Target sequence, the cell division protein ZapA from Bacteroidota (possibly a single domain of it): MGELSIKIKIIDREYPMRTEASDEERLRTAARLVNEQVSELRKRFGLDDKQDLLAMVAFLSLEEKMRAEEEKSTLERTLARKMSTLDDLISSVLAE

Starting nanobody sequence: EVQLVESGGGLVQAGGSLRLSCVASGITIGLRLLAWYRQPPGNERDWVATILLVLKHYADSVKGRFTVSRDNAKNTLYLQMNSLEPEDTATYYCWDYRTDIWGQGTLVTVSS

A model of the two together, with the target as the first chain:
């Protein structure tokens, strides 16, 4: 009941698959985003080679993920410092 | 602040060679999609070459004559231009895909 048969299209190839109904929108969104980036790269650089286009999408996606993880790690360290500073301030006030 | 600064342009005879440089600051170019564009006098900017890691692509008009490369230690993108033709006359710009930031450009004039 919770499984669906769907077709995901990447560039010009369809991939039939079964998926949980709760995952369908996420899968279709991922396919759409890949196709949108392929279309952008094709238009900007006049590229037709599907393997090169997908390789470029893969590298751009991975680099974006690595940058997002670095930013998340930096934000986590900044928050930890602010909480530690607040904790030290509270501790110093209570020890008075 | 992200900056791209092109250099190496000049006047060169047809059939000659020229190497352009684009020094980046505020970004690390090693994993970036970077491109060279050119704007002929009185015309729109045209794509010339793109580099992402080992992937290099060229416009048909420059294929076999131009080579894009980079030096990650110097944070510098290069465009080697060989067998130059008068139609290659343009201001050349480097461009970062992610930030959509352009350099100021370097003028290349190829005399016949």
């Amino acid at each position: 009941m919770g499984e669906l048969s769907i077709k995901i299209k990447i560039i010009d190839r369809e991939y039939p698959m079964r998926t949980e109904a709760s995952d369908e929108e996420r899968l279709r969104t991922a396919a759409r985003l890949v196709n949108e980036q392929v279309s952008e790269l094709r238009k900007r650089f006049g590229l037709d080679d599907k393997q090169d286009l997908l390789a470029m999408v893969a590298f751009l996606s991975l680099e974006e993920k690595m940058r997002a993880e670095e930013e998340k790690s930096t934000l986590e360290r900044t928050l930890a410092r602010k909480m530690s500073t607040l904790d030290d301030l509270i501790s110093s006030v209570l020890a008075e | 602040e992200v900056q791209l600064v092109e250099s190496g342009g000049g006047l060169v005879q047809a059939g000659g060679s020229l190497r352009l440089s684009c020094v980046a600051s505020g970004i690390t170019i090693g994993l970036r999609l970077l491109a060279w564009y050119r704007q002929p006098p009185g015309n729109e900017r045209d794509w010339v070459a793109t580099i992402l890691l080992v992937l290099k692509h060229y416009a048909d008009s420059v294929k076999g004559r131009f080579t894009v490369s980079r030096d990650n230690a110097k944070n510098t993108l290069y465009l080697q231009m060989n067998s130059l033709e008068p139609e290659d006359t343009a201001t050349y710009y480097c461009w970062d895909y992610r930030t959509d930031i352009w350099g100021q450009g370097t003028l290349v004039t190829v005399s016949s």

The site on ZapA is mostly helical. Its center is a hydrophobic patch made of L41, F45, M56, F59 and L60, next to a loop carrying G46 and L47. Charged target residues border the patch: E40, R44, D52, E63, E64 and R67. Numbering is sequential along each chain and follows no antibody scheme.

In the starting design, the binder's L33, W47, T50 and W95 gather around target F45. Binder L52 and L53 in CDR2 cover target F59, while Y97 in CDR3 hydrogen-bonds to target E40. The binder's R32 and R98 both form salt bridges with target E63. All structures here are computed rather than measured, so every effect on binding is a prediction. Each mutant is made from the best design so far, called the parent, and is compared with it.

## Mutant 1: L31V, L53V, R98Y

The combination of L31V, L53V and R98Y ranks worse than the starting design. In the parent, binder L31 rests against target E63 and binder L53 against target F59, while R98 pairs its charge with E63. Valine shortens the reach of both leucines, and tyrosine removes the charge. Any of these could matter, but the mutant cannot be placed reliably on the target, so its contacts are unknown.

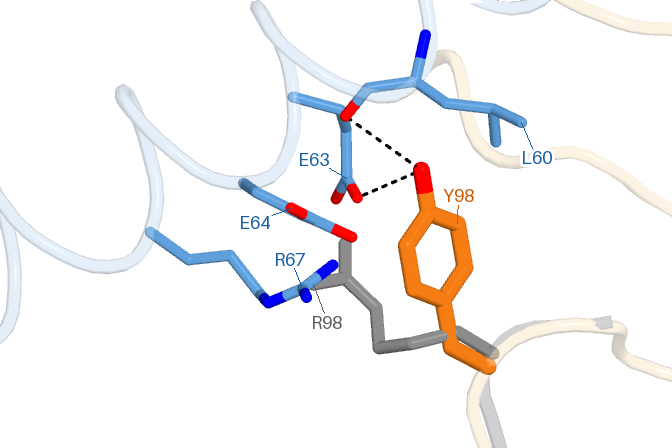
R98Y near target L60, E63, E64 and R67, with the old side chain in gray, the new one in orange and target residues in blue. These views use one predicted model apiece and draw its polar contacts as dashes; a bond that most other predictions lack is treated as absent in the text.

## Mutant 2: L55I

L55I in CDR2 leaves the ranking about where it was. The leucine only grazes target D52, A55 and M56, and isoleucine settles more closely against D52 and M56. Rearranging a side chain of the same size apparently offers too little to matter, and the parent keeps L55.

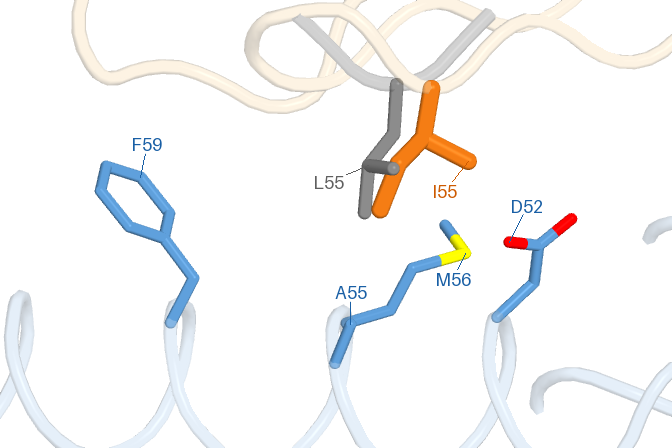
L55I beside target D52, A55, M56 and F59.

## Mutant 3: L31V, T50S

With L31V and T50S, the design is inferior by the score. Serine lacks the methyl group of T50, a residue that lies against target F45, and valine again shortens the side chain next to target E63. A loss of nonpolar surface is a plausible cause, though there is no dependable model of this complex to confirm it. Neither replacement is kept.

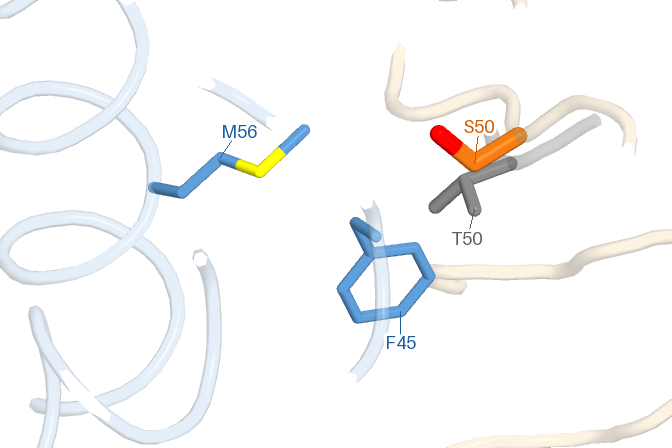
T50S with target F45 and M56.

## Mutant 4: T50M

T50M on its own ranks better. Methionine keeps the contact with target F45 and extends to target M56. Its long, flexible, nonpolar side chain probably suits this hydrophobic surface more than a short one bearing a hydroxyl. The gain comes even though binder W95 loses touch with F45, and this mutant becomes the parent.

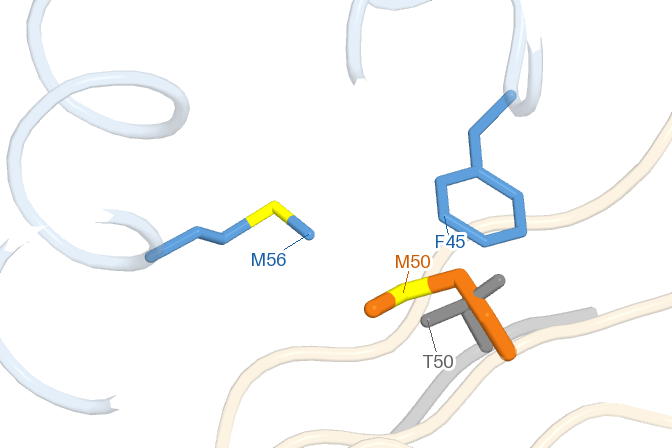
T50M with target F45 and M56.

## Mutant 5: R98K

The CDR3 replacement R98K ranks about level with the parent. In the parent's model, binder R98 lies against target R67, a like charge. Lysine forms salt bridges with target E63 and E64 but remains near R67. Meanwhile binder R32 loses its bridge to E63, and binder L31 gains contact with target F59. These changes may simply cancel, and R98 stays.

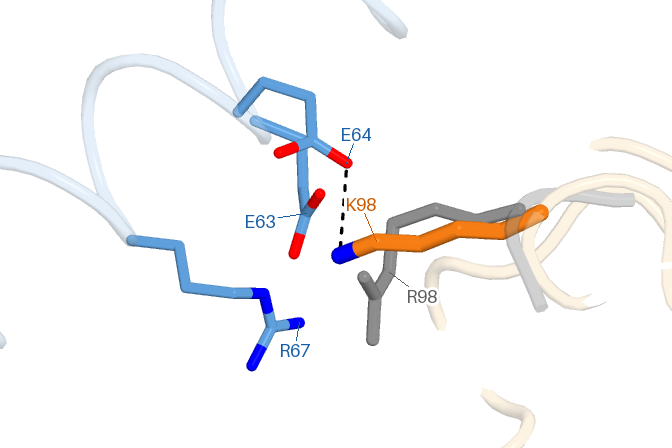
R98K among target E63, E64 and R67.

## Mutant 6: R32I, L52I

Together, R32I and L52I rank far worse, and both are discarded. The first removes the charge that pairs with target E63. The second moves the branch point of a side chain fitted against target M56, F59 and L60. Either could disrupt the interface, and the prediction yields no trustworthy arrangement from which to tell them apart.

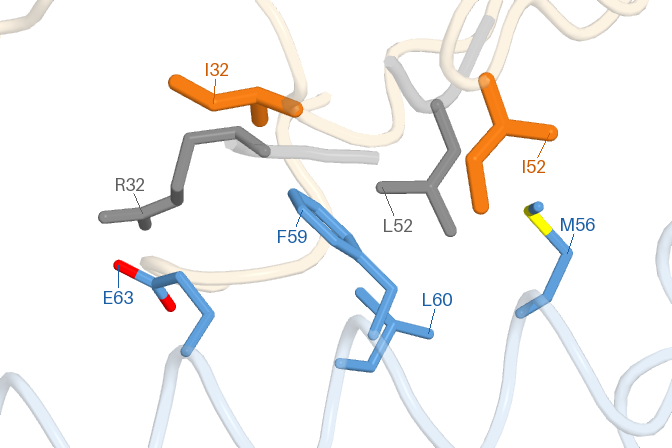
L52I and R32I with target M56, F59, L60 and E63.

## Mutant 7: T28N, L52Y, H57N

The mutant carrying T28N, L52Y and H57N is superior by the score. Binder Y52 covers target M56, F59 and L60 as leucine did, now with a broad aromatic ring. Binder N57 retains the histidine's contact with target L47 and adds hydrogen bonds to the backbone of target F45 and G46. A small amide is well suited to pairing with backbone groups exposed where a helix ends. Position 28 makes no lasting contact with either residue in place.

Elsewhere, binder W47 meets target R44 and binder L55 meets target L47, while L31 and R32 let go of target E63 and M50 withdraws from target M56. The contacts point to positions 52 and 57 as the likely source of the gain, without separating them. All three replacements pass into the new parent.

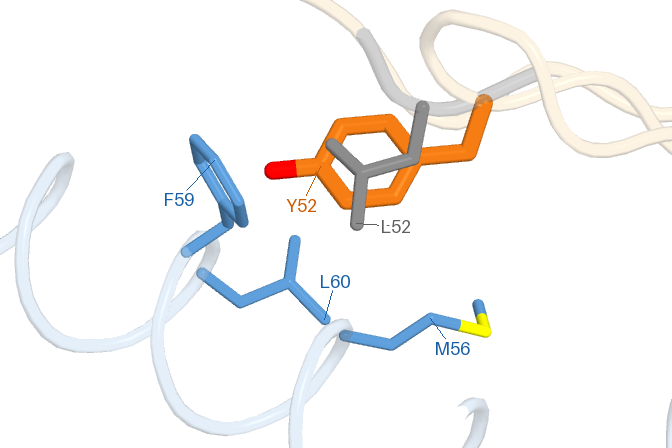
L52Y against target M56, F59 and L60.

## Mutant 8: M50V, N57T

Introducing M50V and N57T makes the design far inferior by the score. Valine still touches target F45 and threonine still touches target L47, but the hydrogen bonds to the target backbone disappear, as does binder W47's contact with target R44. Threonine is polar, yet may be too short to stand in for the amide. The smaller residue at position 50 could also contribute, and the parent keeps M50 and N57.

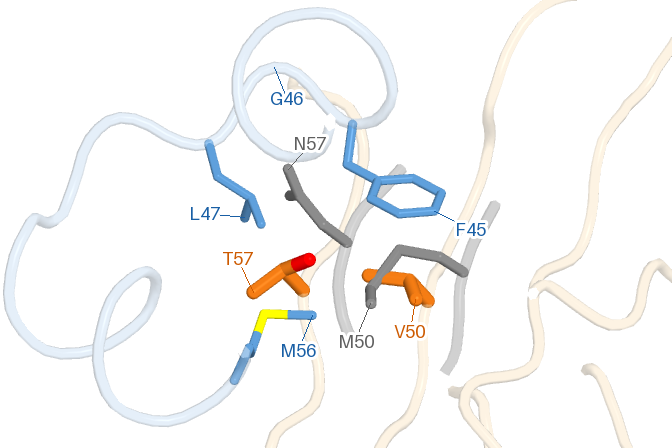
N57T and M50V near target F45, G46, L47 and M56.

## Mutant 9: L55W

L55W ranks better than the parent. Where leucine touches target L47 and M56, tryptophan spreads across target D52, A55, M56 and F59 and hydrogen-bonds to D52. Its indole offers both a wide nonpolar face and an NH donor, which may explain why it helps where isoleucine made little difference.

Some packing is given up: binder L33 with target M56, binder W47 with target R44, and binder Y97 with target L41. Because this is a single replacement, the net gain belongs to W55, which is carried forward.

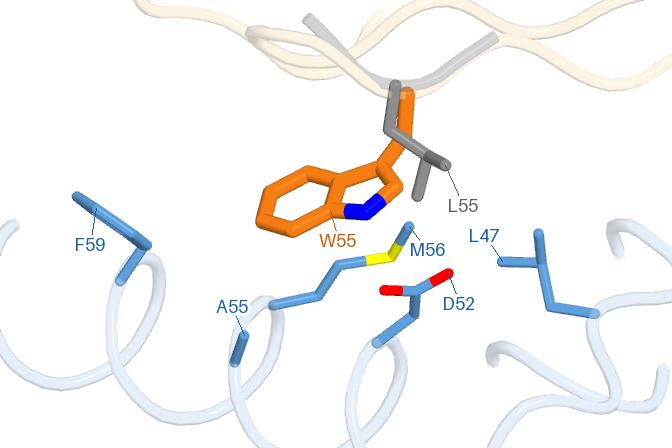
L55W with target L47, D52, A55, M56 and F59.

## Mutant 10: L33F

By the score, L33F in CDR1 is roughly equal to the parent. Phenylalanine stays on target F45 and also reaches target L41. Binder M50 picks up target L47, and binder Y97 picks up F45. The added contacts bring no clear predicted benefit, for reasons the model does not reveal, so L33 remains.

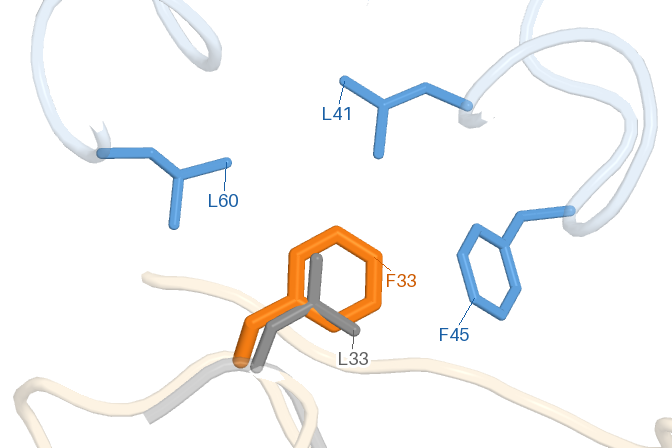
L33F beside target L41, F45 and L60.

## Mutant 11: Y52G, Y97K

Y52G paired with Y97K ranks far worse. Glycine strips away the ring that covers target M56, F59 and L60. Lysine puts a flexible, charged chain in place of a tyrosine that hydrogen-bonds to target Q37 and E40 and leans on E40 and L60. No reliable binding geometry emerges, so the loss of aromatic packing is only a likely explanation. The parent retains both tyrosines.

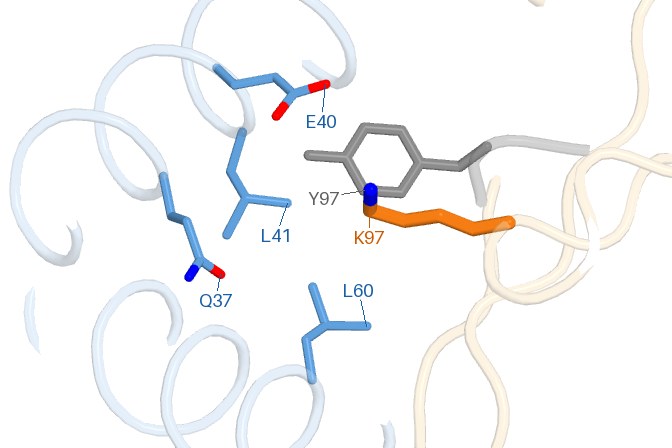
Y97K near target Q37, E40, L41 and L60.

## Mutant 12: N57L, Y97I, R98H

The set N57L, Y97I and R98H is far inferior by the score and is dropped. Leucine preserves the contact with target L47, but its side chain cannot hydrogen-bond to the target backbone. Binder I97 loses the bonds to target Q37 and E40 and scarcely reaches target L60. R98 has a salt bridge to target E63 in this parent, whereas histidine only brushes the surface. Binder M50 regains target M56, which seems small compensation for the polar contacts lost together.

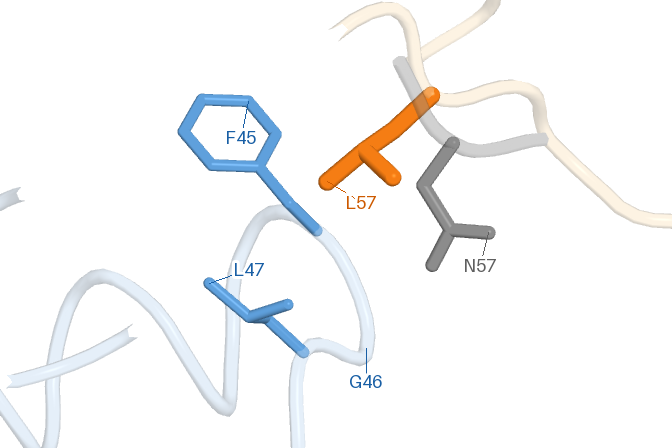
N57L next to target F45, G46 and L47.

## Mutant 13: Y52L, W55F, N57H

With Y52L, W55F and N57H, the mutant ranks worse. Neither L52 nor F55 in the binder reaches target F59, and phenylalanine has no donor for target D52. Binder H57 touches target L47 without the backbone hydrogen bonds, and binder R32 now sits near the like charge of target R67. Each replacement keeps some packing, which suggests that reach and hydrogen bonding matter beyond just occupying the site. The parent is unchanged.

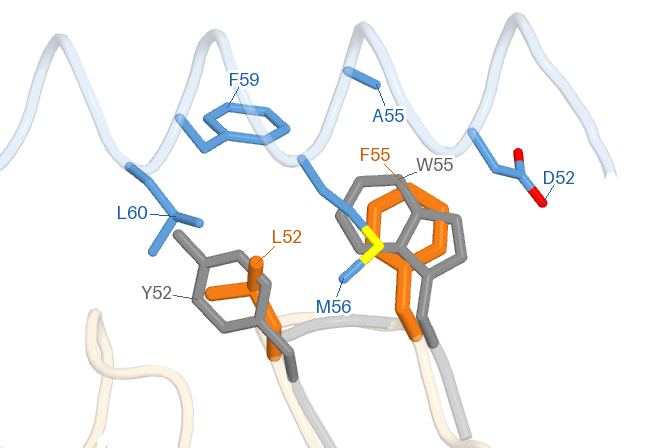
W55F and Y52L with target D52, A55, M56, F59 and L60.

## Mutant 14: I29V

I29V makes no appreciable difference to the ranking. Neither side chain at this CDR1 position engages the target consistently, which fits the small effect of trimming a carbon. The parent keeps I29.

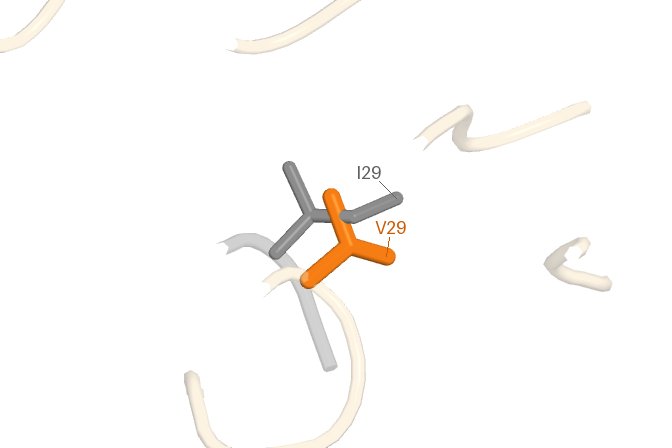
I29V, with no target residue near enough to be drawn.

## Mutant 15: M50Q, R98N

Combining M50Q with R98N gives a design that ranks far worse. Binder Q50 hydrogen-bonds to the side chain and backbone of target R44 and lies against R44 and F45, while N98 trades the salt bridge with target E63 for a hydrogen bond to E64.

However, the whole binder shifts. Its Y52 and W55 move onto target F45, and its R32 approaches target R67. Binder W47 leaves F45, and the hydrogen bonds from binder Y37 to target R44 and from W55 to target D52 break. The new bonds appear to come at the cost of the established fit, and neither replacement is kept.

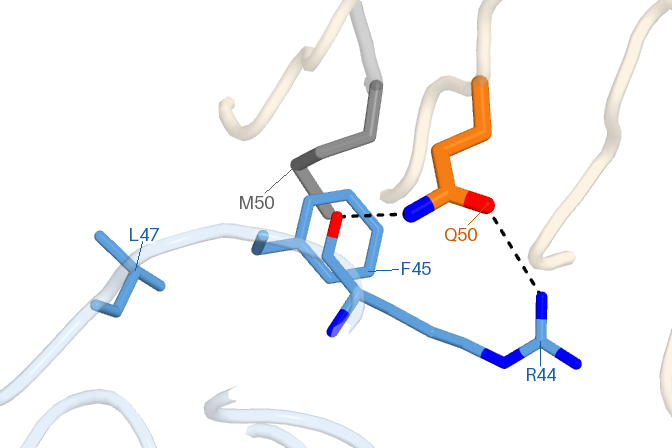
M50Q beside target R44, F45 and L47.

## Mutant 16: L31R, R32S

L31R with R32S is superior by the score. In the parent, neither L31 nor R32 holds a stable contact with the target. The pair effectively moves the arginine one place along CDR1, where R31 forms a salt bridge with target E63, while S32 stays free of the target. That bridge is the likeliest source of the gain, although removing R32 may help too. Both replacements enter the parent.

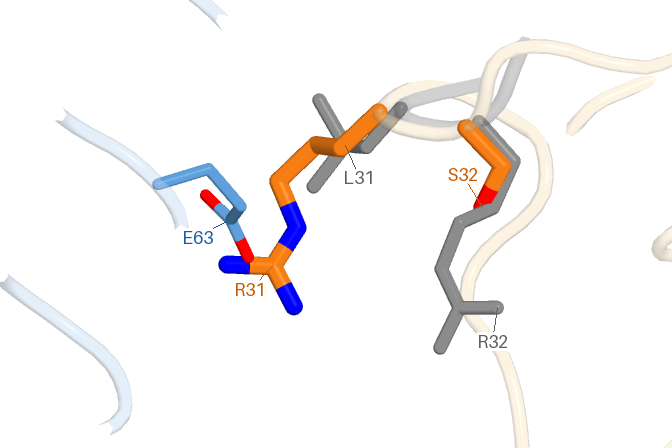
L31R and R32S with target E63.

## Mutant 17: Y52L, W55F, N57H

Applied to the new parent, Y52L, W55F and N57H again rank worse. This time binder L52 keeps target F59, but it lacks the hydrogen bond that Y52 now makes to the backbone of target L60. Binder F55 loses the bond to target D52 and the contact with F59, and H57 loses the bonds to the backbone of target F45 and G46. Closer packing of binder R31 on target E63 does not appear to compensate, and the parent stands.

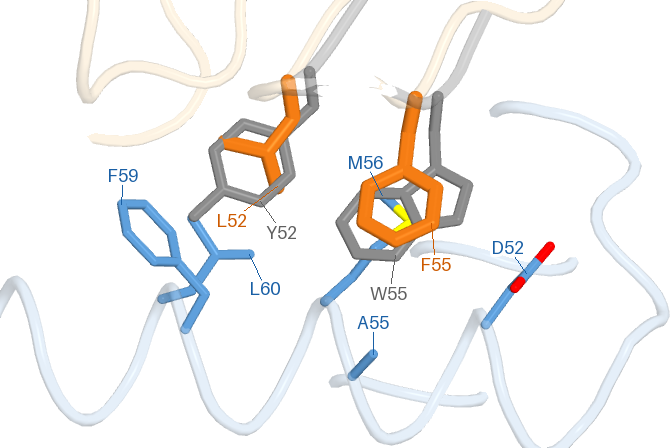
W55F and Y52L against target D52, A55, M56, F59 and L60.

## Mutant 18: N28T, Y52L, N57H

Restoring the starting residues through N28T, Y52L and N57H is inferior by the score. Position 28 remains out of steady contact, while positions 52 and 57 keep their packing but lose their hydrogen bonds to the target backbone. Binder W55 also slips off target F59, though R31 gains packing with target E63 and Y97 with target L41. The result mirrors mutant 7 and supports Y52 and N57 as a pair, even with W55 present. The parent is retained.

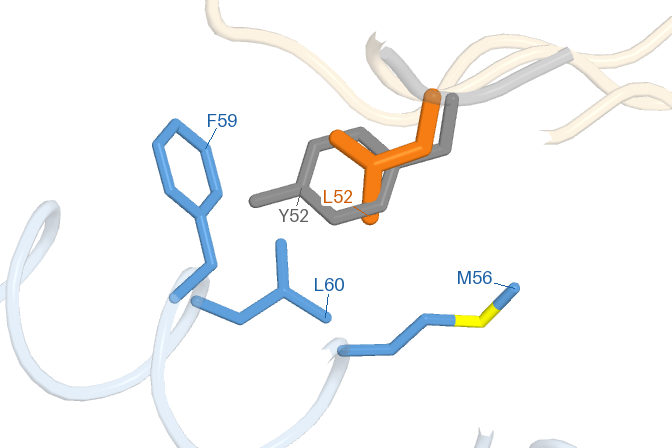
Y52L with target M56, F59 and L60.

## The resulting design

The best design overall is mutant 16: EVQLVESGGGLVQAGGSLRLSCVASGINIGRSLLAWYRQPPGNERDWVAMIYLVWKNYADSVKGRFTVSRDNAKNTLYLQMNSLEPEDTATYYCWDYRTDIWGQGTLVTVSS

It carries T28N, L31R, R32S, T50M, L52Y, L55W and H57N. It ranks far better than the starting design, and its interface is predicted with confidence.

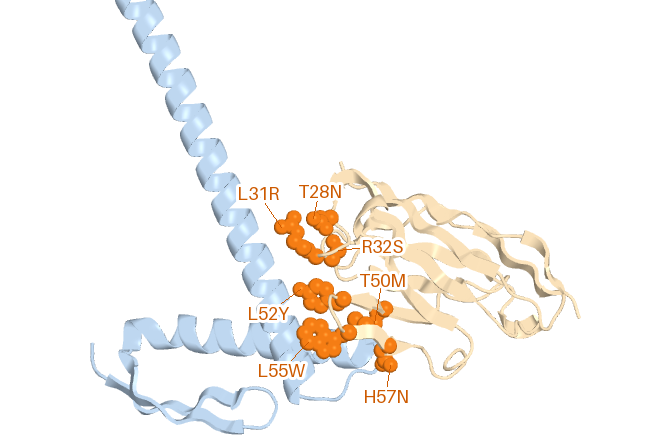
The final complex, with the target in pale blue, the binder in pale orange and the side chains that differ from the start as orange spheres.

The predictions favor a binder that covers ZapA's hydrophobic patch with large side chains and hydrogen-bonds along its edge. CDR2 carries much of this. The clearest preferences, each shown by a single replacement, are a long nonpolar methionine at 50 against target F45 and a tryptophan at 55 that spans target M56 and F59 while bonding to D52. Tyrosine at 52 and asparagine at 57, both bonding to the target backbone, are supported jointly.

Around this core, the favored design keeps L33, W47 and W95 on target F45, L53 on target F59, Y37 bonded to target R44, and Y97 bonded to target Q37 and E40. An arginine at 31, tested together with serine at 32, supplies a partner for target E63. Position 98 accepts arginine or lysine about equally, despite the nearby target R67. Its other replacements appear only in inferior mutants, always alongside further changes.

The predictions disfavor combinations that put a short or polar residue at 50, remove the ring at 52 or 97, or take away the amide at 57. They also give little reason to pursue extra contacts for their own sake, since added packing at 33 leaves the ranking about level, and new hydrogen bonds at 50 and 98 accompany a shifted binder that ranks far worse.